# Editing a nanobody against a DUF385 protein

A histidine sits just after an arginine and a proline in a short helix of our target, a DUF385 domain-containing protein from the Terrabacteria group. The starting nanobody meets it with two binding loops, CDR1 and CDR2, while CDR3 reaches toward a nearby strand.

Target sequence: MLTLEVRGRTSGKIITFPLVVTPIEDQRYLVSMLGNDAQWVKNVRAASGKAYIRCGKRTEVRLEDVPAQQRPPILKKYLQRAPGARPHIPVNKDAPLVEFEKVAADYPVFRIIPVS

Starting nanobody: QVQLQESGGGLVMTGGSLRLSCAVSGRTDSIITMAWFRQAPGKEREFVSGMAWKKDFSYSADSVKDRFTISRDKTKNTVYLQMNSLKPEDTAVYYCAAELPGYEGLGFRPEEFAYWGQGTQVTVSS

The two are predicted to dock like this:
């Protein structure tokens, strides 16, 4: 888990809230269980991926949108780490990756890239 | 604001069934998850079953997944919990709860839910 800080696209205020972090090898990812219409997703995209994360230390990051074709293994690991997402993503956490391919376009995934 | 009101609790014998209702009113456009929680005497409030507000997809705790079903009547803005094959261990106060954005995917902890009903007692006798 980490805290995401991103500028609100309408208010200009910093929006802060916790998200599950999904690590795979050397990379870390954020997933939207609410899909493309989630407010934080819209704010991240309006900010061209500029955000801050806090996991103890506050770090400036760029959140890079992951193409749908690369999302399935990330989505599968996310469901194992994020119990609250299970009613929102219509694939069993133990399903084969091909089932995740069917829904991948509906659930944004961002790669966390540290700035500097 | 969102207002939640549970009904349908009562006394039932082991093996019996009950259907709980949760009337949902107010500004519901921000709700992402509706859930049922329960609290037995001397225990912490625990997650039972939940569903995405805008999708007909759900998830239930392992202890109840084959016996309890959450559902929604979109025309009445009412959420139900169908409880079958009831056991004495199911005795608790049952709460309907609504989650807003802000704790996406963390879990089903009570602090992740912004609005709560007053609760309805379910008592399962031997």
């Amino acid at each position: 888990m980490l805290t995401l800080e991103v500028r609100g696209r309408t208010s200009g205020k910093i929006i802060t809230f916790p998200l599950v972090v999904t690590p795979i090898e050397d990379q870390r990812y954020l997933v939207s269980m609410l899909g493309n219409d989630a407010q934080w997703v819209k704010n991240v995209r309006a900010a061209s991926g500029k955000a801050y994360i806090r996991c103890g230390k506050r770090t400036e990051v760029r959140l890079e949108d992951v193409p749908a074709q690369q999302r399935p293994p990330i989505l599968k690991k996310y469901l194992q780490r994020a119990p609250g997402a299970r009613p929102h993503i219509p694939v069993n956490k133990d399903a084969p990756l091909v089932e995740f391919e069917k829904v991948a376009a509906d659930y944004p995934v961002f790669r966390i890239i540290p700035v500097s | 604001q969102v207002q939640l009101q549970e009904s349908g609790g009562g006394l039932v014998m082991t093996g019996g069934s009950l259907r709980l209702s949760c009337a949902v009113s107010g500004r519901t456009d921000s709700i992402i998850t509706m859930a049922w929680f329960r609290q037995a005497p001397g225990k912490e409030r625990e997650f039972v079953s939940g569903m995405a507000w805008k999708k007909d997809f759900s998830y239930s705790a392992d202890s109840v997944k084959d016996r309890f079903t959450i559902s929604r009547d979109k025309t009445k803005n009412t959420v139900y919990l169908q409880m079958n094959s009831l056991k004495p261990e199911d005795t608790a106060v049952y709460y309907c709860a609504a989650e807003l954005p802000g704790y996406e995917g963390l879990g089903f902890r009570p602090e992740e839910f912004a609005y709560w009903g007053q609760g309805t007692q379910v008592t399962v006798s031997s």

Every structure and shift in binding here comes from computation, not experiment. Numbering runs sequentially along each chain, without an antibody scheme. Each mutant is made from and compared with the template, the best design so far.

## p.Ala52Val/p.Tyr103Phe

Q: What does p.Ala52Val/p.Tyr103Phe do to the starting design?

A: Predicted affinity falls sharply. In the template, binder Ala52 rests against target His88, and binder Tyr103 against target Pro18. The mutant cannot be placed reliably. Branched valine may crowd the histidine, but neither edit is tested alone.

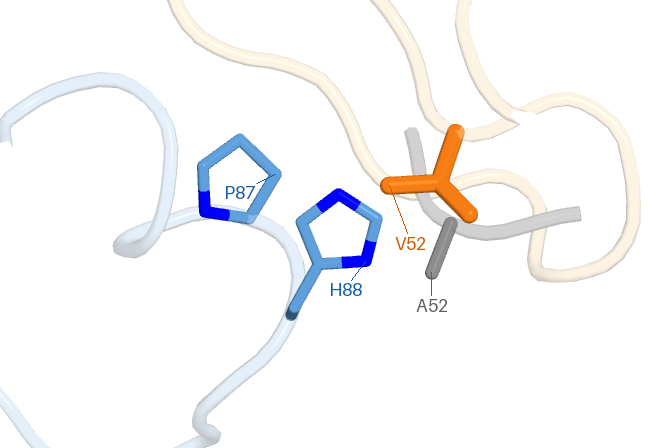
Binder p.Ala52Val near target Pro87 and His88, with the old side chain gray, the new one orange and target residues blue. Dashes in these pictures mark polar contacts in a single prediction; a bond that most other predictions lack is treated as absent in the text.

## p.Phe57Met/p.Gly105Trp

Q: How does p.Phe57Met/p.Gly105Trp fare?

A: It scores far below the template, with no dependable binding geometry. Binder Phe57 originally covers target Arg86, Pro87, Ile89 and Pro90, while binder Gly105 grazes target residues including Met33, Tyr78 and Gly84. Tryptophan may be too large for that space.

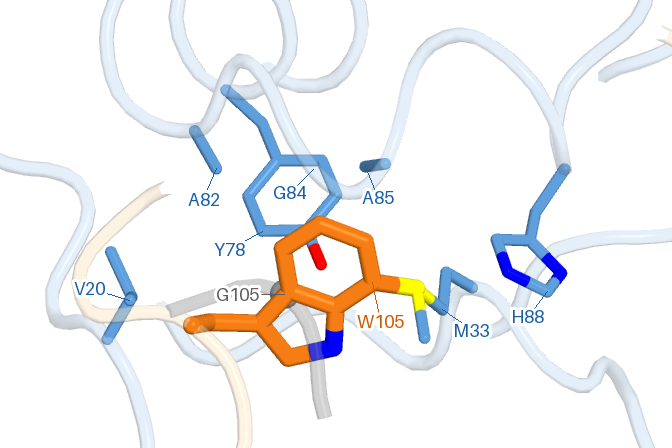
Binder p.Gly105Trp among target Met33, Tyr78 and Gly84.

## p.Phe57Asn/p.Gly105Leu

Q: What about p.Phe57Asn/p.Gly105Leu?

A: This mutant is expected to be a weaker binder. Binder Asn57 keeps target Pro87 and Pro90 but loses Arg86 and Ile89. Binder Leu105 reaches target Leu19, Val31, Ser32 and Met33, so new contacts alone do not guarantee improvement.

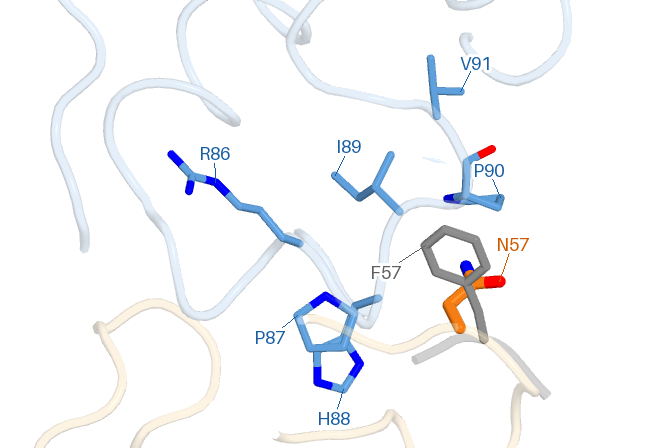
Binder p.Phe57Asn beside target Arg86 through Val91.

## p.Phe57Asn/p.Leu106Phe

Q: What happens with p.Phe57Asn/p.Leu106Phe?

A: Predicted affinity rises, and this becomes the template. Binder Asn57 hydrogen-bonds to the backbone of target Arg86 and Pro87. Where binder Leu106 meets only target Met1, phenylalanine also covers Pro18, Leu19 and Val20, a nonpolar patch that plausibly suits a broad ring. Since the previous mutant also has Asn57, the accompanying CDR3 edit evidently matters.

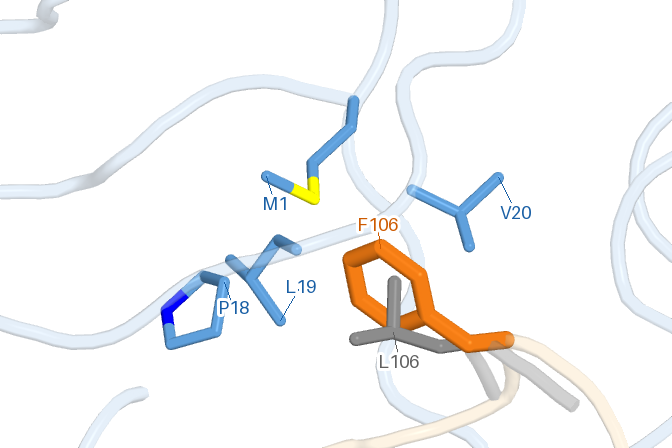
Binder p.Leu106Phe with target Met1, Pro18, Leu19 and Val20.

## p.Lys54Ser/p.Tyr103Arg

Q: Where does p.Lys54Ser/p.Tyr103Arg land?

A: It scores above the template, and both edits carry forward. Binder position 54 has no stable target contact before or after, and Arg103 lies against target Pro18 as tyrosine does. Binder Lys55 even loses its hydrogen bond to the target's His88 backbone. The contacts do not explain this gain.

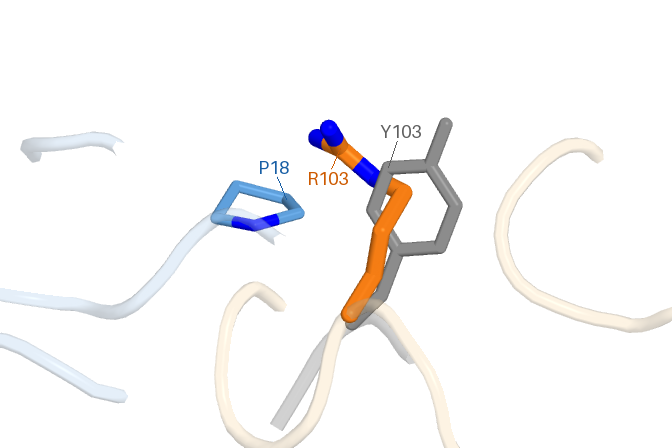
Binder p.Tyr103Arg beside target Pro18.

## p.Asn57His/p.Phe106Leu

Q: How does p.Asn57His/p.Phe106Leu compare?

A: Predicted affinity falls. Binder His57 still hydrogen-bonds to the target backbone, now at Arg86 and Ile89, but binder Leu106 retreats to target Met1 alone. Uncovering the nonpolar patch is a plausible cost.

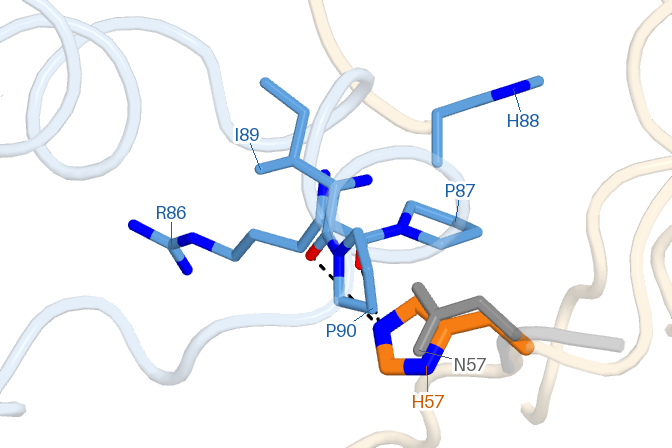
Binder p.Asn57His alongside target Arg86 through Pro90.

## p.Asn57Tyr/p.Phe106Leu

Q: And p.Asn57Tyr/p.Phe106Leu?

A: A much weaker binder is expected. Binder Tyr57 touches target Pro87, Ile89 and Pro90 without asparagine's hydrogen bonds to the backbone. Binder Leu106 gives up target Leu19 and Val20. Both losses may contribute.

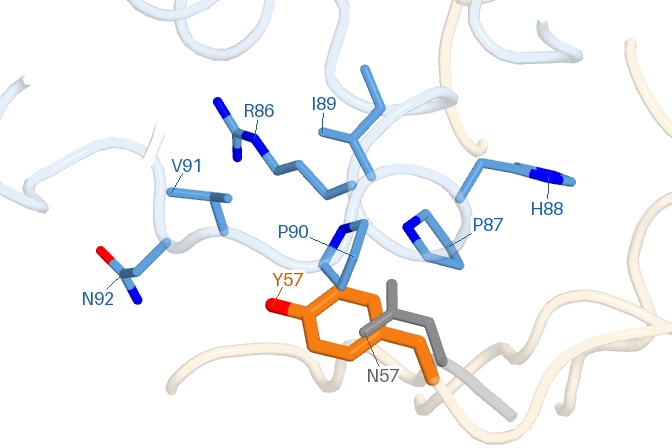
Binder p.Asn57Tyr with target Arg86 through Asn92.

## p.Arg103Lys/p.Gly105Leu

Q: What follows from p.Arg103Lys/p.Gly105Leu?

A: The mutant scores far below the template. Binder Lys103 retains target Pro18. Binder Leu105, however, trades glycine's backbone hydrogen bond with target Gly84 for contact with Pro18 and Leu19, and binder Phe106 loses Pro18. The added side chain seems to reposition CDR3.

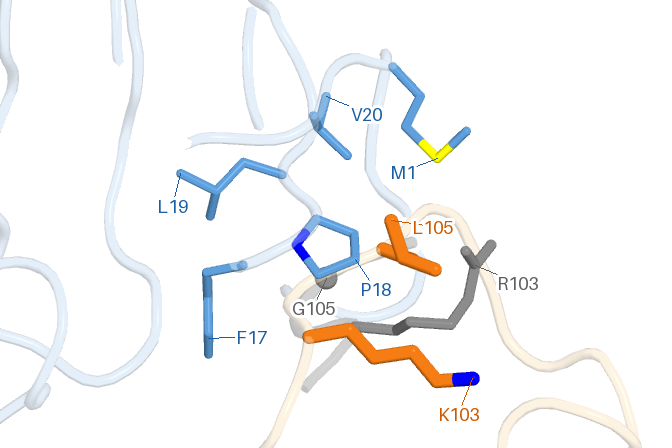
Binder p.Arg103Lys/p.Gly105Leu near target Pro18 and Leu19, with the old binder laid onto the new pose.

## p.Thr33His/p.Arg103Tyr

Q: What is the effect of p.Thr33His/p.Arg103Tyr?

A: Predicted affinity falls steeply, and no trustworthy pose emerges. The template's Thr33 hydrogen-bonds to target His88, and its Arg103 meets target Pro18. A bulky histidine may not reproduce threonine's short polar contact, though the tyrosine could share responsibility.

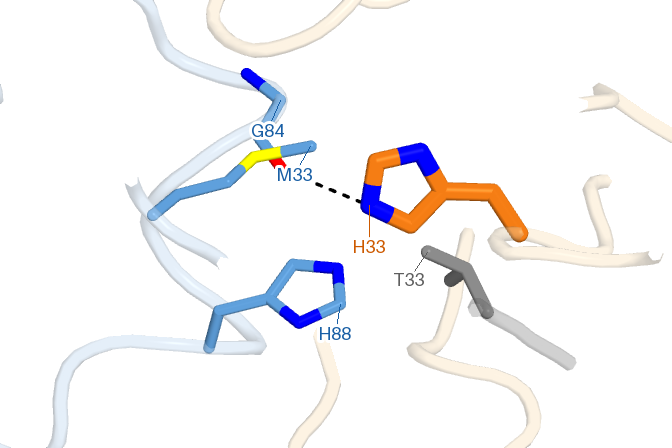
Binder p.Thr33His near target Met33, Gly84 and His88.

## p.Ile32Leu/p.Gly105Tyr

Q: How does the design respond to p.Ile32Leu/p.Gly105Tyr?

A: It is expected to be a far weaker binder. Binder position 32 shifts from target Leu34 to His88, and binder Tyr105 loses the backbone bond to target Gly84. Nearby, binder Glu104 lets go of target Leu34 and Trp40, and binder Phe106 of target Pro18, suggesting a wider disturbance of CDR3.

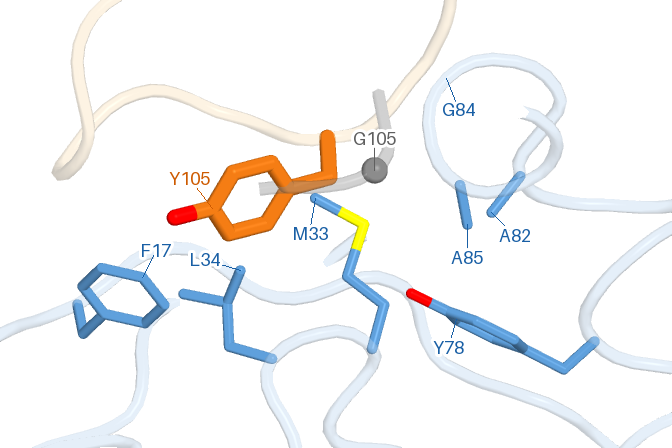
Binder p.Gly105Tyr among target Met33, Ala82 and Gly84.

## p.Arg103Tyr/p.Phe106Leu

Q: What if p.Arg103Tyr/p.Phe106Leu restores two starting residues?

A: The result scores below the template. Binder Tyr103 has no lasting hold on target Pro18, and binder Leu106 loses target Leu19 and Val20. Binder Lys55 regains its bond to the target's His88 backbone, apparently without making up the difference.

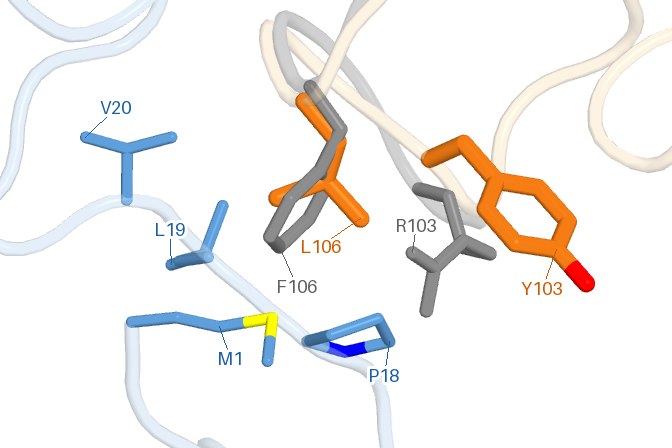
Binder p.Arg103Tyr/p.Phe106Leu with target Met1, Pro18, Leu19 and Val20.

## p.Ala52Gly/p.Phe106Asp

Q: What comes of p.Ala52Gly/p.Phe106Asp?

A: Predicted affinity falls a long way, and the mutant's placement is uncertain. Glycine removes the binder methyl group beside target His88, while aspartate puts a charge where phenylalanine covers target Met1, Pro18, Leu19 and Val20. Either could be costly.

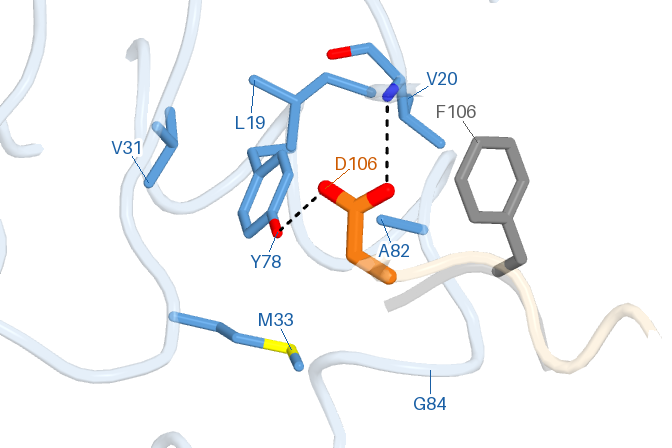
Binder p.Phe106Asp near target Leu19, Val20 and Met33.

## p.Lys55Val/p.Asn57Tyr

Q: How does p.Lys55Val/p.Asn57Tyr in CDR2 turn out?

A: It scores far below the template and yields no reliable complex. Valine's side chain cannot replace the hydrogen bond from binder Lys55 to target Tyr107. Binder Tyr57 may again forfeit asparagine's bonds to the target backbone.

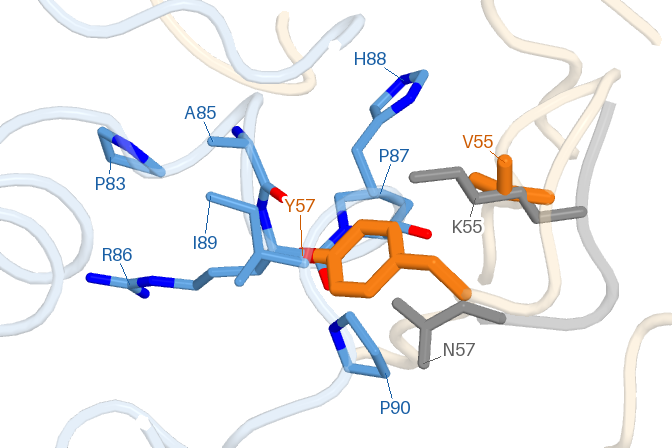
Binder p.Lys55Val/p.Asn57Tyr laid onto the earlier design's pose, near target Arg86 through Pro90.

## p.Ile32Leu/p.Gly102Tyr

Q: What does p.Ile32Leu/p.Gly102Tyr do?

A: This mutant is expected to be a stronger binder and becomes the template. Binder Leu32 keeps target Leu34 and adds Met33 and His88, while binder Tyr102, like glycine, only brushes target Phe17 and Pro18. Binder Glu104 gains contact with target Phe17 and a backbone hydrogen bond with Pro18, and binder Lys55 recovers its bond to the target's His88 backbone. Leucine's different branching may fit better, or tyrosine may steady CDR3; neither effect is isolated.

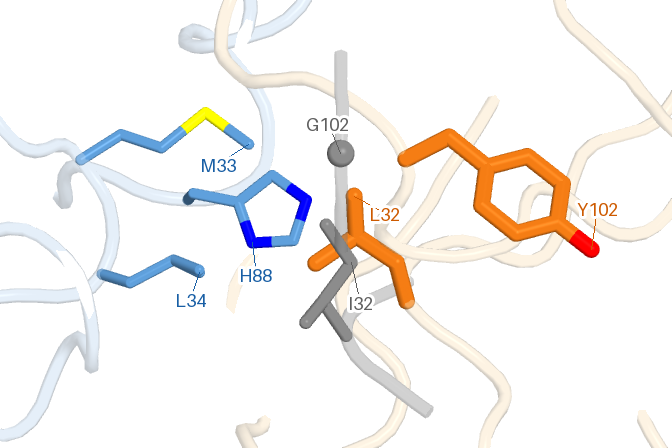
Binder p.Ile32Leu/p.Gly102Tyr with target Met33, Leu34 and His88.

## p.Glu104Trp/p.Gly107Ser

Q: Where does p.Glu104Trp/p.Gly107Ser leave the design?

A: Predicted affinity falls sharply. Binder Glu104 hydrogen-bonds to target Ser32 and Trp40 and the backbones of Pro18 and Met33. Tryptophan touches Pro18, Leu34 and Trp40 but makes none of those bonds, probably a poor trade. Binder position 107 stays peripheral, and binder Arg103 loses target Pro18.

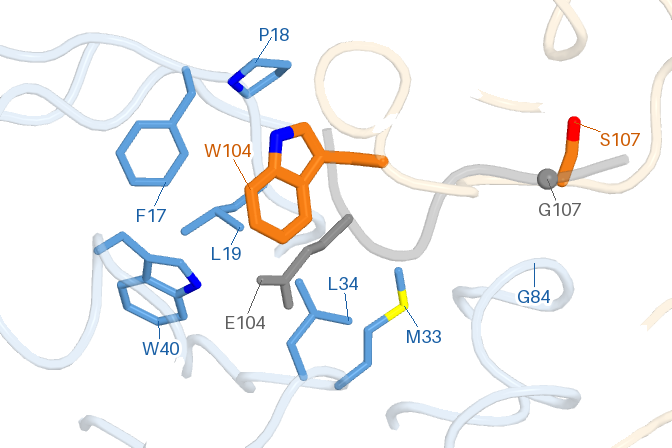
Binder p.Glu104Trp/p.Gly107Ser near target Pro18, Leu34, Trp40 and Gly84.

## p.Gly105Phe/p.Phe108Leu

Q: How does p.Gly105Phe/p.Phe108Leu perform?

A: It scores far below the template. Binder Phe105 loses the backbone bond to target Gly84 and merely skims Met1, while binder Leu108 keeps target Pro83 and Gly84 but drops Pro87. The recently gained contacts of binder Lys55 and Glu104 also vanish. Bulk at position 105 again appears disruptive.

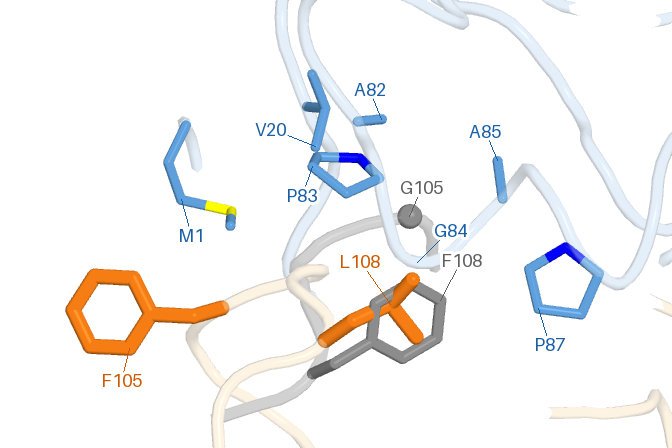
Binder p.Gly105Phe/p.Phe108Leu with target Met1, Pro83, Gly84 and Pro87.

## The resulting design

The best design carries p.Ile32Leu/p.Lys54Ser/p.Phe57Asn/p.Gly102Tyr/p.Tyr103Arg/p.Leu106Phe. It is expected to be a much stronger binder than the start, and its interface is modelled with confidence.

Final nanobody: QVQLQESGGGLVMTGGSLRLSCAVSGRTDSILTMAWFRQAPGKEREFVSGMAWSKDNSYSADSVKDRFTISRDKTKNTVYLQMNSLKPEDTAVYYCAAELPYREGFGFRPEEFAYWGQGTQVTVSS

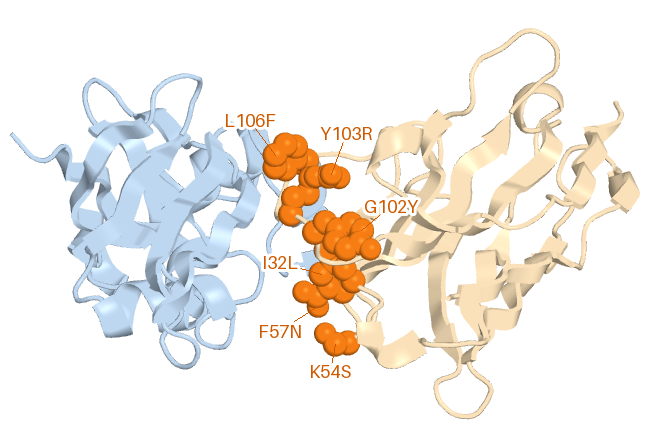
The final complex, with the target pale blue, the binder pale orange and side chains that differ from the start as orange spheres.

## What this target wants

In CDR3, the predictions favor a hydrogen-bonding glutamate at 104 facing target Ser32 and Trp40, glycine at 105 against target Gly84, and phenylalanine at 106 over the nonpolar patch around target Leu19 and Val20. Binder Arg103 and Phe108 flank these, resting on target prolines.

Around target His88, they favor a binder with nonpolar Leu32, small Thr33 and Ala52, and Lys55, which also reaches target Tyr107. Compact Asn57 sits against target Pro87 and Pro90, though its hydrogen bonds are absent from the final model. Binder Tyr59, never edited, bonds to target Arg86.

The predictions argue against bulk at binder position 105, a smaller or charged residue at 106, and large rings at 33 or 104. Because edits always come in pairs, these preferences are inferences, best supported at 105 and 106, where every mutant giving up the glycine or phenylalanine scores below its template.